# Fitting an antibody to a charged surface of TonB

How does an antibody grip a surface where opposite charges sit side by side? This site on TonB, from Gammaproteobacteria, mixes arginines and glutamates with nonpolar groups across helix, strand and loop. Covering a charge strips away its water, a cost that new interactions must repay.

Target sequence: MAQRVSPAQEPRVDRAVGRERYLARLLRLIERQKSYPGAARRRNLEGRVEVSFTISCSGAVTDLQVAGGHGMLRKSARRAVQRALPLPAPPSGVKCPTRVRYRMLFELH

Starting antibody Fv: VH: EVQLVESGGGLVQPGGSLRLSCAASGFEIDISYMHWVRQATGKGLEWVSGINLFGSTSYPDSVKGRFTISRENAKNSLYLQMNSLRAGDTAVYYCARDSFLHLRNLTGMDVWGQGTTVTVSS VL: DIQMTQSPSTLSASVGDRVTITCRASQSVSRFLAWYQQKPGKAPKLLIYKISNLYSGVPSRFSGSGSGTEFTLTISSLQPDDFATYYCKQSNLKETFGQGTKVEIK

Modelled complex:
């Protein structure tokens, strides 16, 4: 039973890293679904939108909010999240439900 | 215990090349937004490159085509390859983390290295 | 690229003064505006992100306001530790710093 490493230093750091890796995975899945609206491209509309939502212990998304940027970019961001469903459930050791916040960039090159 | 340590600065002739390195500890760079920012003596801060967690890179027009940002996740290190160097590139170069904490919605460079000096001179 | 212009470039003030620094963007930067403090020979420190949010450990005498293209950093009662150079930075599209505002002792 005495197999613990110092609890204040190791387990809490590992949980924080595990959560960050899970959220990065979610954001990558959503980013794959991002598309630049044709109308926004024609008007040279660029910038960031803020995306936030709650993810449940089952991977369900609730309370999806999109703010900032032009409305066409916000609509595209919302669609990217919707198209990425279903998202993977949080792994054990990651608190759920949890709030996800994400800055989605729309940039023309 | 989060740290960034830059290296690779030095004296180089105009037209030359130099590669800067930034070793990260206490966090993982592959799930972070990372930047290079420079400052000439007595001048203001100038952003010169960024890389996001998706691998997309960005540059201002002043260095686009000459500078390349990259990272090596196995070494937890960020790099800046600088080619076709000019006297105007002389500066202290900082590595910085734009701490995207998905809980905090942070949009700012919260961790900086101490800088490495690049001098471009004949 | 989005240009960021700070005013004033240099400001002389005394301990206890209310200090205001303005930053103006050449086009809307939405809410993606941050403020940094830098002392000579040191890397910058983040003060404020998303216009008005104080970064961890930043004293409450610092505040930020503004929207769109015009932003303000205010120090309500200047302290000896606050003599430094201040930069705004937009991060809506790429990253652009203002040219800086040096706050000096009067």

The prefixes H: and L: mark the antibody's heavy and light chains, and unprefixed residues belong to TonB. Numbering is sequential along each chain. The structures here are computed, so every effect on binding is a prediction rather than a measurement. Each round mutates the incumbent, the best design so far.

## Round 1: H:leucine 53 to proline, H:leucine 103 to alanine

In CDR-H2, H:Leu53 rests against Ala24 and Arg28, while H:Leu103 in CDR-H3 only grazes Arg19. The pair scores below the starting design.

Proline keeps a backbone hydrogen bond to Arg28 but loses the packing, and alanine makes no steady contact. Reduced cover of the helix is a plausible cause.

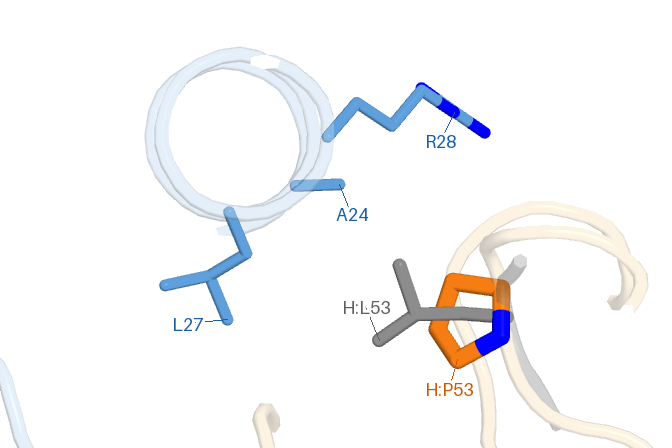
H:leucine 53 to proline near Ala24, Leu27 and Arg28, with the old side chain gray, the new one orange and target residues blue. Dashes in these pictures mark polar contacts in a single prediction; only those that persist from model to model count as bonds in the text.

## Round 2: H:threonine 107 to aspartate, L:asparagine 92 to phenylalanine

H:Thr107 in CDR-H3 touches Arg103, and L:Asn92 in CDR-L3 hydrogen-bonds to the Arg48 backbone. The result is a predicted gain, and both mutations enter the incumbent.

Aspartate adds a salt bridge to Arg103. Phenylalanine lies over Gly47, Arg48 and Gly69, with a main-chain hydrogen bond to Arg48. Glycines leave backbone exposed for a ring to cover, so either mutation could contribute.

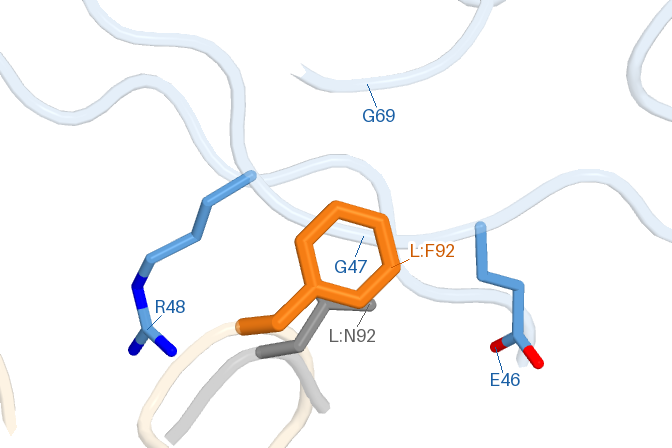
L:asparagine 92 to phenylalanine beside Gly47, Arg48 and Gly69.

## Round 3: L:phenylalanine 32 to tyrosine

L:Phe32 in CDR-L1 sits against Arg48 and Arg103. Adding a hydroxyl is expected to reduce affinity.

Tyrosine keeps both neighbors, but CDR-H3 loses contacts with Arg101 and Tyr102. Accommodating the hydroxyl may shift the fit along that strand.

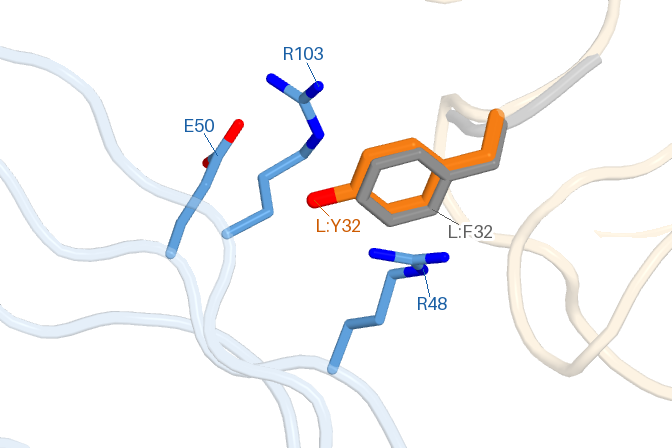
L:phenylalanine 32 to tyrosine near Arg48, Glu50 and Arg103, with the old binder overlaid on the new pose.

## Round 4: H:aspartate 30 to threonine, H:phenylalanine 54 to arginine

H:Asp30 in CDR-H1 forms a salt bridge with Arg21. H:Phe54 in CDR-H2 nestles among Leu27, Arg28, Glu31 and Tyr102. The calculation disfavors this variant.

Threonine loses the bridge, and arginine retains only Glu31. Losing either the charge pair or the aromatic packing could account for the result.

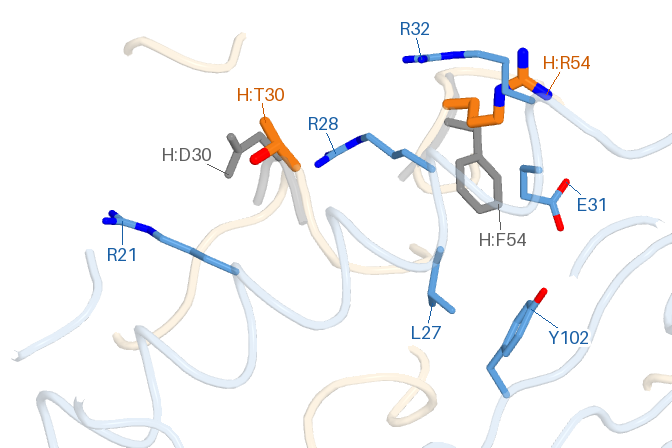
H:phenylalanine 54 to arginine and H:aspartate 30 to threonine, with Arg21, Leu27, Arg28, Glu31 and Tyr102.

## Round 5: H:aspartate 98 to glutamine

H:Asp98 in CDR-H3 pairs with Arg103. The neutral amide brings a predicted loss.

Glutamine finds no lasting partner on TonB. As the only mutation, it suggests that the salt bridge is worth keeping even with H:Asp107 engaging the same arginine.

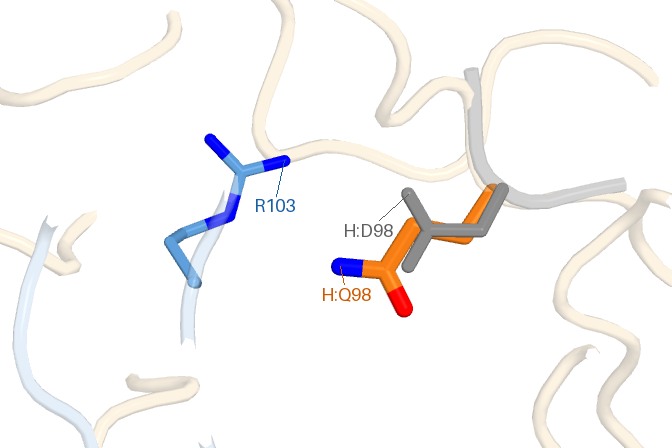
H:aspartate 98 to glutamine beside Arg103.

## Round 6: H:leucine 101 to lysine, L:leucine 93 to histidine

H:Leu101 in CDR-H3 touches Ala24, and L:Leu93 in CDR-L3 lies against Glu46, Gly47 and Glu107. The variant scores far below the incumbent.

Lysine makes no steady contact. Histidine hydrogen-bonds to Glu46 but leaves Gly47, and packing on Glu20, Arg48 and Arg103 thins elsewhere. The new bond probably cannot repay the lost nonpolar contact, though each mutation's share is unknown.

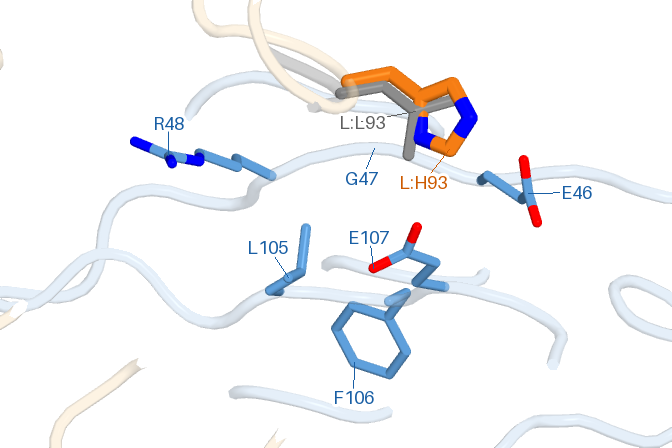
L:leucine 93 to histidine among Glu46, Gly47 and Glu107.

## Round 7: H:asparagine 105 to lysine, L:phenylalanine 32 to alanine

H:Asn105 in CDR-H3 meets Arg101, while L:Phe32 covers parts of Arg48 and Arg103. The predicted loss is large.

The variant cannot be placed reliably on TonB, so its contacts are unknown. Removing the ring and bringing a positive charge near Arg101 are both possible causes.

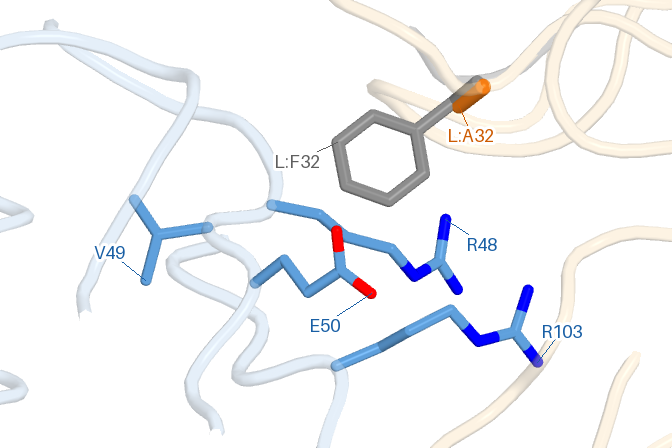
L:phenylalanine 32 to alanine near Arg48 and Arg103, with the variant overlaid on the earlier design's pose.

## Round 8: L:lysine 50 to tyrosine

L:Lys50 in CDR-L2 bridges to Glu50 but also sits near the positive Arg101. Tyrosine scores about level with the incumbent and is not adopted.

It only brushes Glu50 and Arg103. An attraction and a repulsion disappear together, perhaps cancelling.

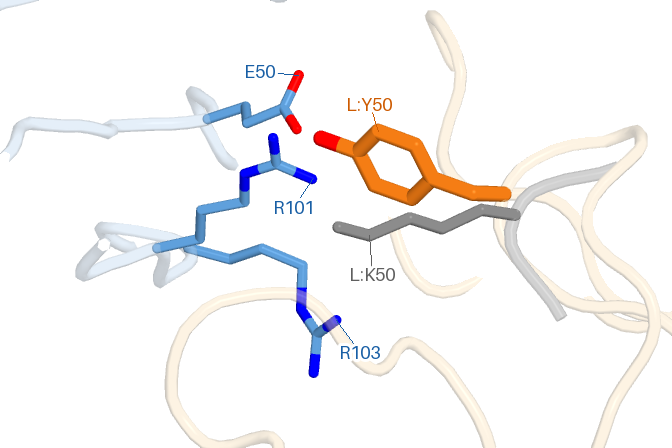
L:lysine 50 to tyrosine near Glu50, Arg101 and Arg103.

## Round 9: H:asparagine 105 to tryptophan, L:phenylalanine 32 to glutamine

The incumbent still has H:Asn105 against Arg101 and L:Phe32 against Arg48 and Arg103. These replacements are expected to reduce affinity.

Tryptophan reaches both Glu50 and Arg101, while glutamine loses Arg48. The missing phenylalanine may outweigh the added contact, although tryptophan could carry its own cost.

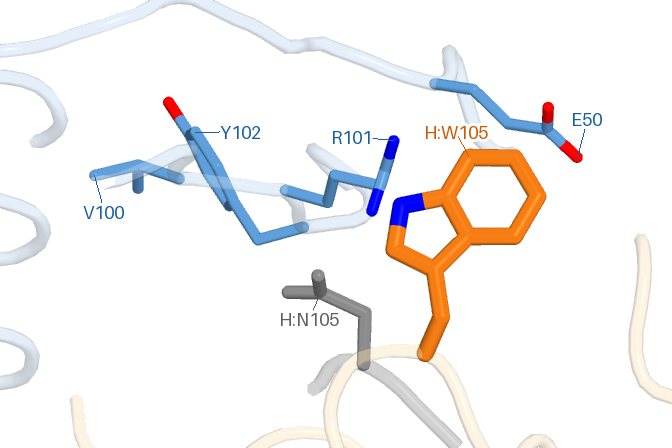
H:asparagine 105 to tryptophan beside Glu50 and Arg101.

## Round 10: L:serine 30 to tyrosine

L:Ser30 in CDR-L1 scarcely reaches Gly68 and Gly69. Tyrosine is favored by the calculation and joins the incumbent.

It covers both glycines and hydrogen-bonds to His70, while L:Phe32 gains contact with Val49. A broad ring seems to suit this exposed stretch of backbone.

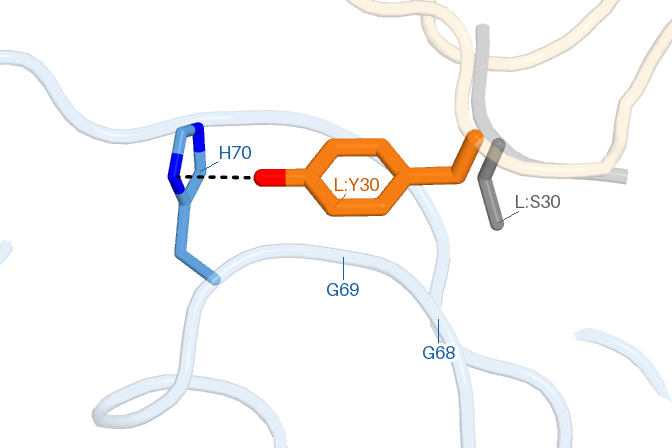
L:serine 30 to tyrosine at Gly68, Gly69 and His70.

## Round 11: H:glutamate 28 to aspartate

H:Glu28 in CDR-H1 forms a salt bridge with Arg21. Shortening it leaves predicted affinity essentially unchanged, so glutamate stays.

Aspartate makes the same bridge, suggesting that either length can deliver the charge.

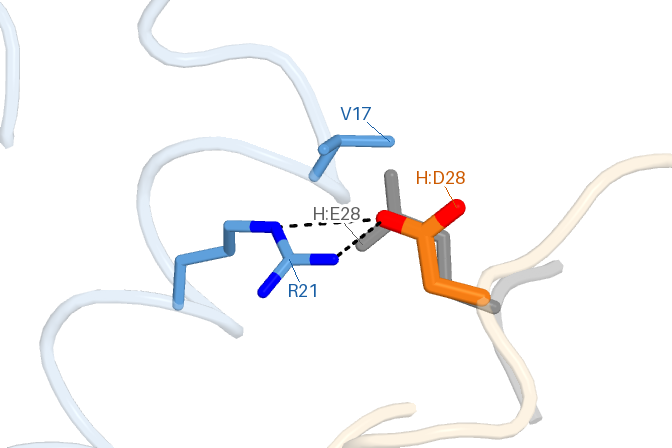
H:glutamate 28 to aspartate near Val17 and Arg21.

## Round 12: H:leucine 103 to arginine, L:lysine 94 to arginine

H:Leu103 now has no steady target contact, and L:Lys94 in CDR-L3 just skims Arg48 and Glu107. Together the mutations are expected to enhance affinity, and both are carried forward.

L:Arg94 forms a salt bridge with Glu107, whereas H:Arg103 only grazes Arg101. H:Leu101 also gains contact with Leu27. The bridge is a likely contributor, but neither mutation is tested alone.

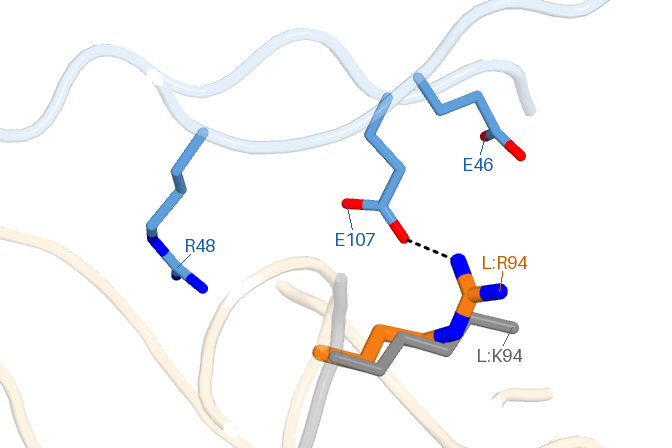
L:lysine 94 to arginine near Glu46, Arg48 and Glu107.

## Round 13: H:aspartate 107 to phenylalanine, L:leucine 93 to glutamate

H:Asp107 now bridges Arg101 and Arg103, despite nearby Glu50. L:Leu93 still touches Glu46, Gly47 and Glu107. The calculation strongly disfavors the pair.

Phenylalanine spreads over Glu50, Arg101, Tyr102 and Arg103 but cannot form salt bridges. Glutamate leaves Gly47 and Glu107 and sits against the like-charged Glu46. Poorer charge matching at both positions probably outweighs the new contacts.

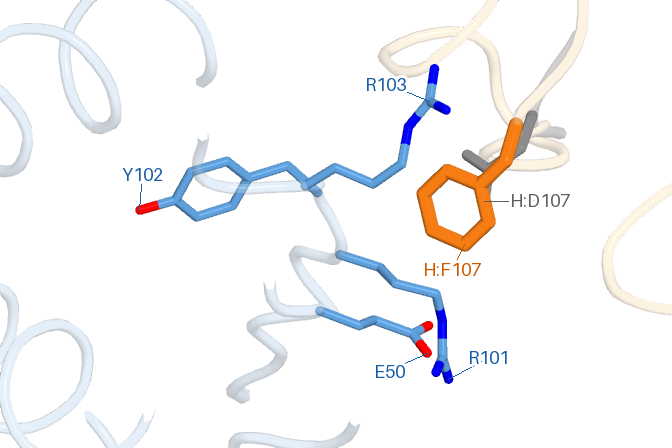
H:aspartate 107 to phenylalanine with Glu50, Arg101, Tyr102 and Arg103.

## Round 14: L:serine 91 to glutamate

L:Ser91 in CDR-L3 hydrogen-bonds to Arg48 through its backbone. There is no clear predicted change, and the incumbent stands.

Glutamate preserves that bond and adds a salt bridge to Arg103. With H:Asp98 and H:Asp107 already there, another acid may only repay its own loss of water.

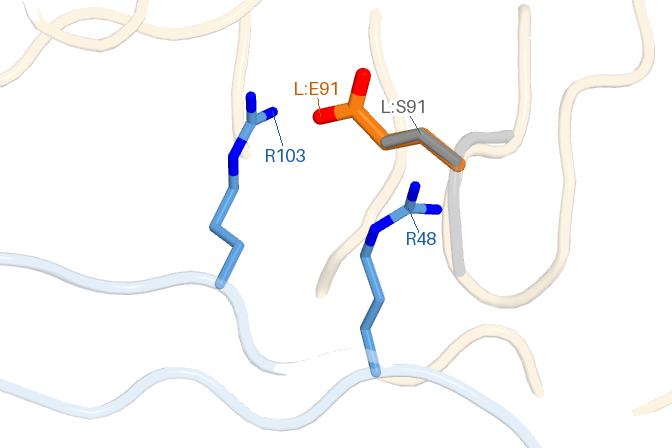
L:serine 91 to glutamate near Arg48 and Arg103.

## Round 15: H:glutamate 28 to glycine, H:leucine 53 to tyrosine

H:Glu28 pairs with Arg21, while H:Leu53 touches Ala24 and bonds through its backbone to Arg28. This variant scores below the incumbent.

Glycine gives up the salt bridge, and tyrosine trades Ala24 for Leu27. H:Phe54 also loses Tyr102, and H:Asp98 its bridge to Arg103, so the cost may be spread across the interface.

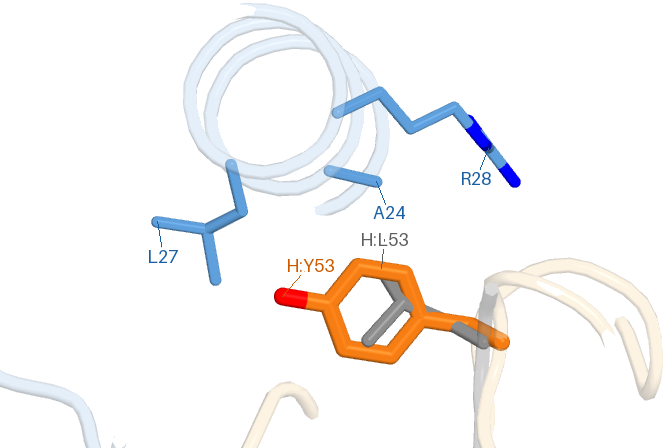
H:leucine 53 to tyrosine beside Ala24, Leu27 and Arg28.

## Round 16: H:tyrosine 33 to tryptophan, H:phenylalanine 100 to isoleucine

H:Tyr33 in CDR-H1 lightly brushes Arg103. H:Phe100 in CDR-H3 spans Leu27, Arg101, Tyr102 and Arg103. The outcome is a predicted loss.

Tryptophan makes only glancing contacts, and isoleucine loses Leu27 and Arg101. The smaller, branched side chain appears unable to link helix and strand, though tryptophan may also contribute.

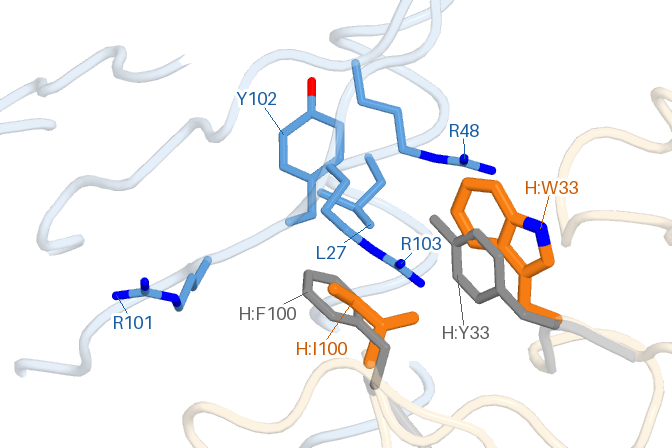
H:phenylalanine 100 to isoleucine and H:tyrosine 33 to tryptophan, with Leu27, Arg48, Arg101, Tyr102 and Arg103.

## Round 17: H:isoleucine 31 to phenylalanine

H:Ile31 in CDR-H1 fits against Glu20, Arg21 and Ala24. Phenylalanine is disfavored by the calculation.

The ring touches the same residues, but H:Glu28 and H:Asp30 both lose their bridges to Arg21, with H:Asp30 turning to Arg28. The extra bulk probably disturbs the neighboring charge pairs.

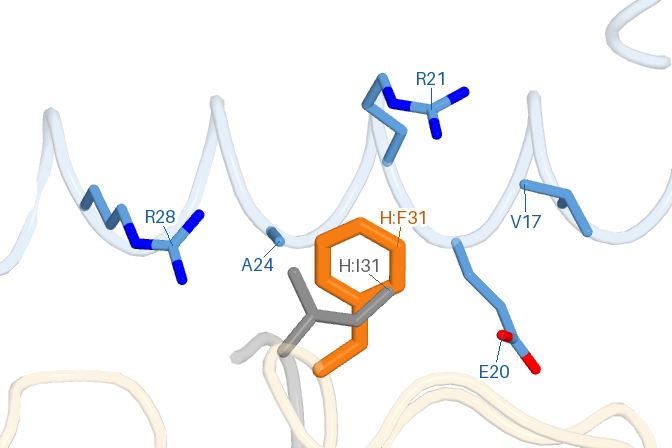
H:isoleucine 31 to phenylalanine among Glu20, Arg21, Ala24 and Arg28.

## The resulting design

The best design is the incumbent from round 12, which scores far above the start and has a confidently modeled interface. It carries H:Arg103, H:Asp107, L:Tyr30, L:Phe92 and L:Arg94.

Final sequence: VH: EVQLVESGGGLVQPGGSLRLSCAASGFEIDISYMHWVRQATGKGLEWVSGINLFGSTSYPDSVKGRFTISRENAKNSLYLQMNSLRAGDTAVYYCARDSFLHRRNLDGMDVWGQGTTVTVSS VL: DIQMTQSPSTLSASVGDRVTITCRASQSVYRFLAWYQQKPGKAPKLLIYKISNLYSGVPSRFSGSGSGTEFTLTISSLQPDDFATYYCKQSFLRETFGQGTKVEIK

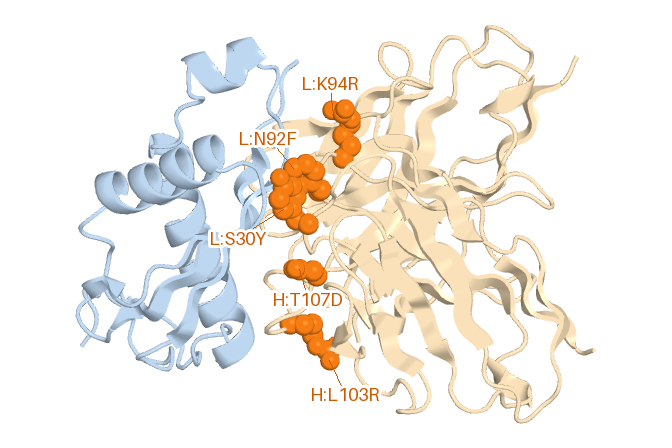
The whole final complex, with TonB pale blue, the antibody pale orange and side chains that differ from the start as orange spheres.

## What TonB wants from a binder

The predictions favor acids facing the target's arginines: H:Asp98 and H:Asp107 at Arg103, and H:Glu28 (or aspartate) with H:Asp30 at Arg21. L:Arg94 supplies the opposite charge for Glu107. A further acid at Arg103 brings no clear benefit.

They also favor aromatic rings in specific places. L:Tyr30 and L:Phe92 cover loop glycines, L:Phe32 lies against Arg48, and H:Phe54 and H:Phe100 reach from Leu27 to Tyr102. Aliphatic side chains complete the fit, with H:Ile31, H:Leu53 and H:Leu101 around Ala24 and L:Leu93 over Gly47.

The calculations argue against enlarging H:Ile31, neutralizing H:Asp98 or adding even a hydroxyl to L:Phe32. They also disfavor trading the packed leucines and phenylalanines for polar or charged residues, although that preference, like several above, rests on paired mutations and is less certain for any one position.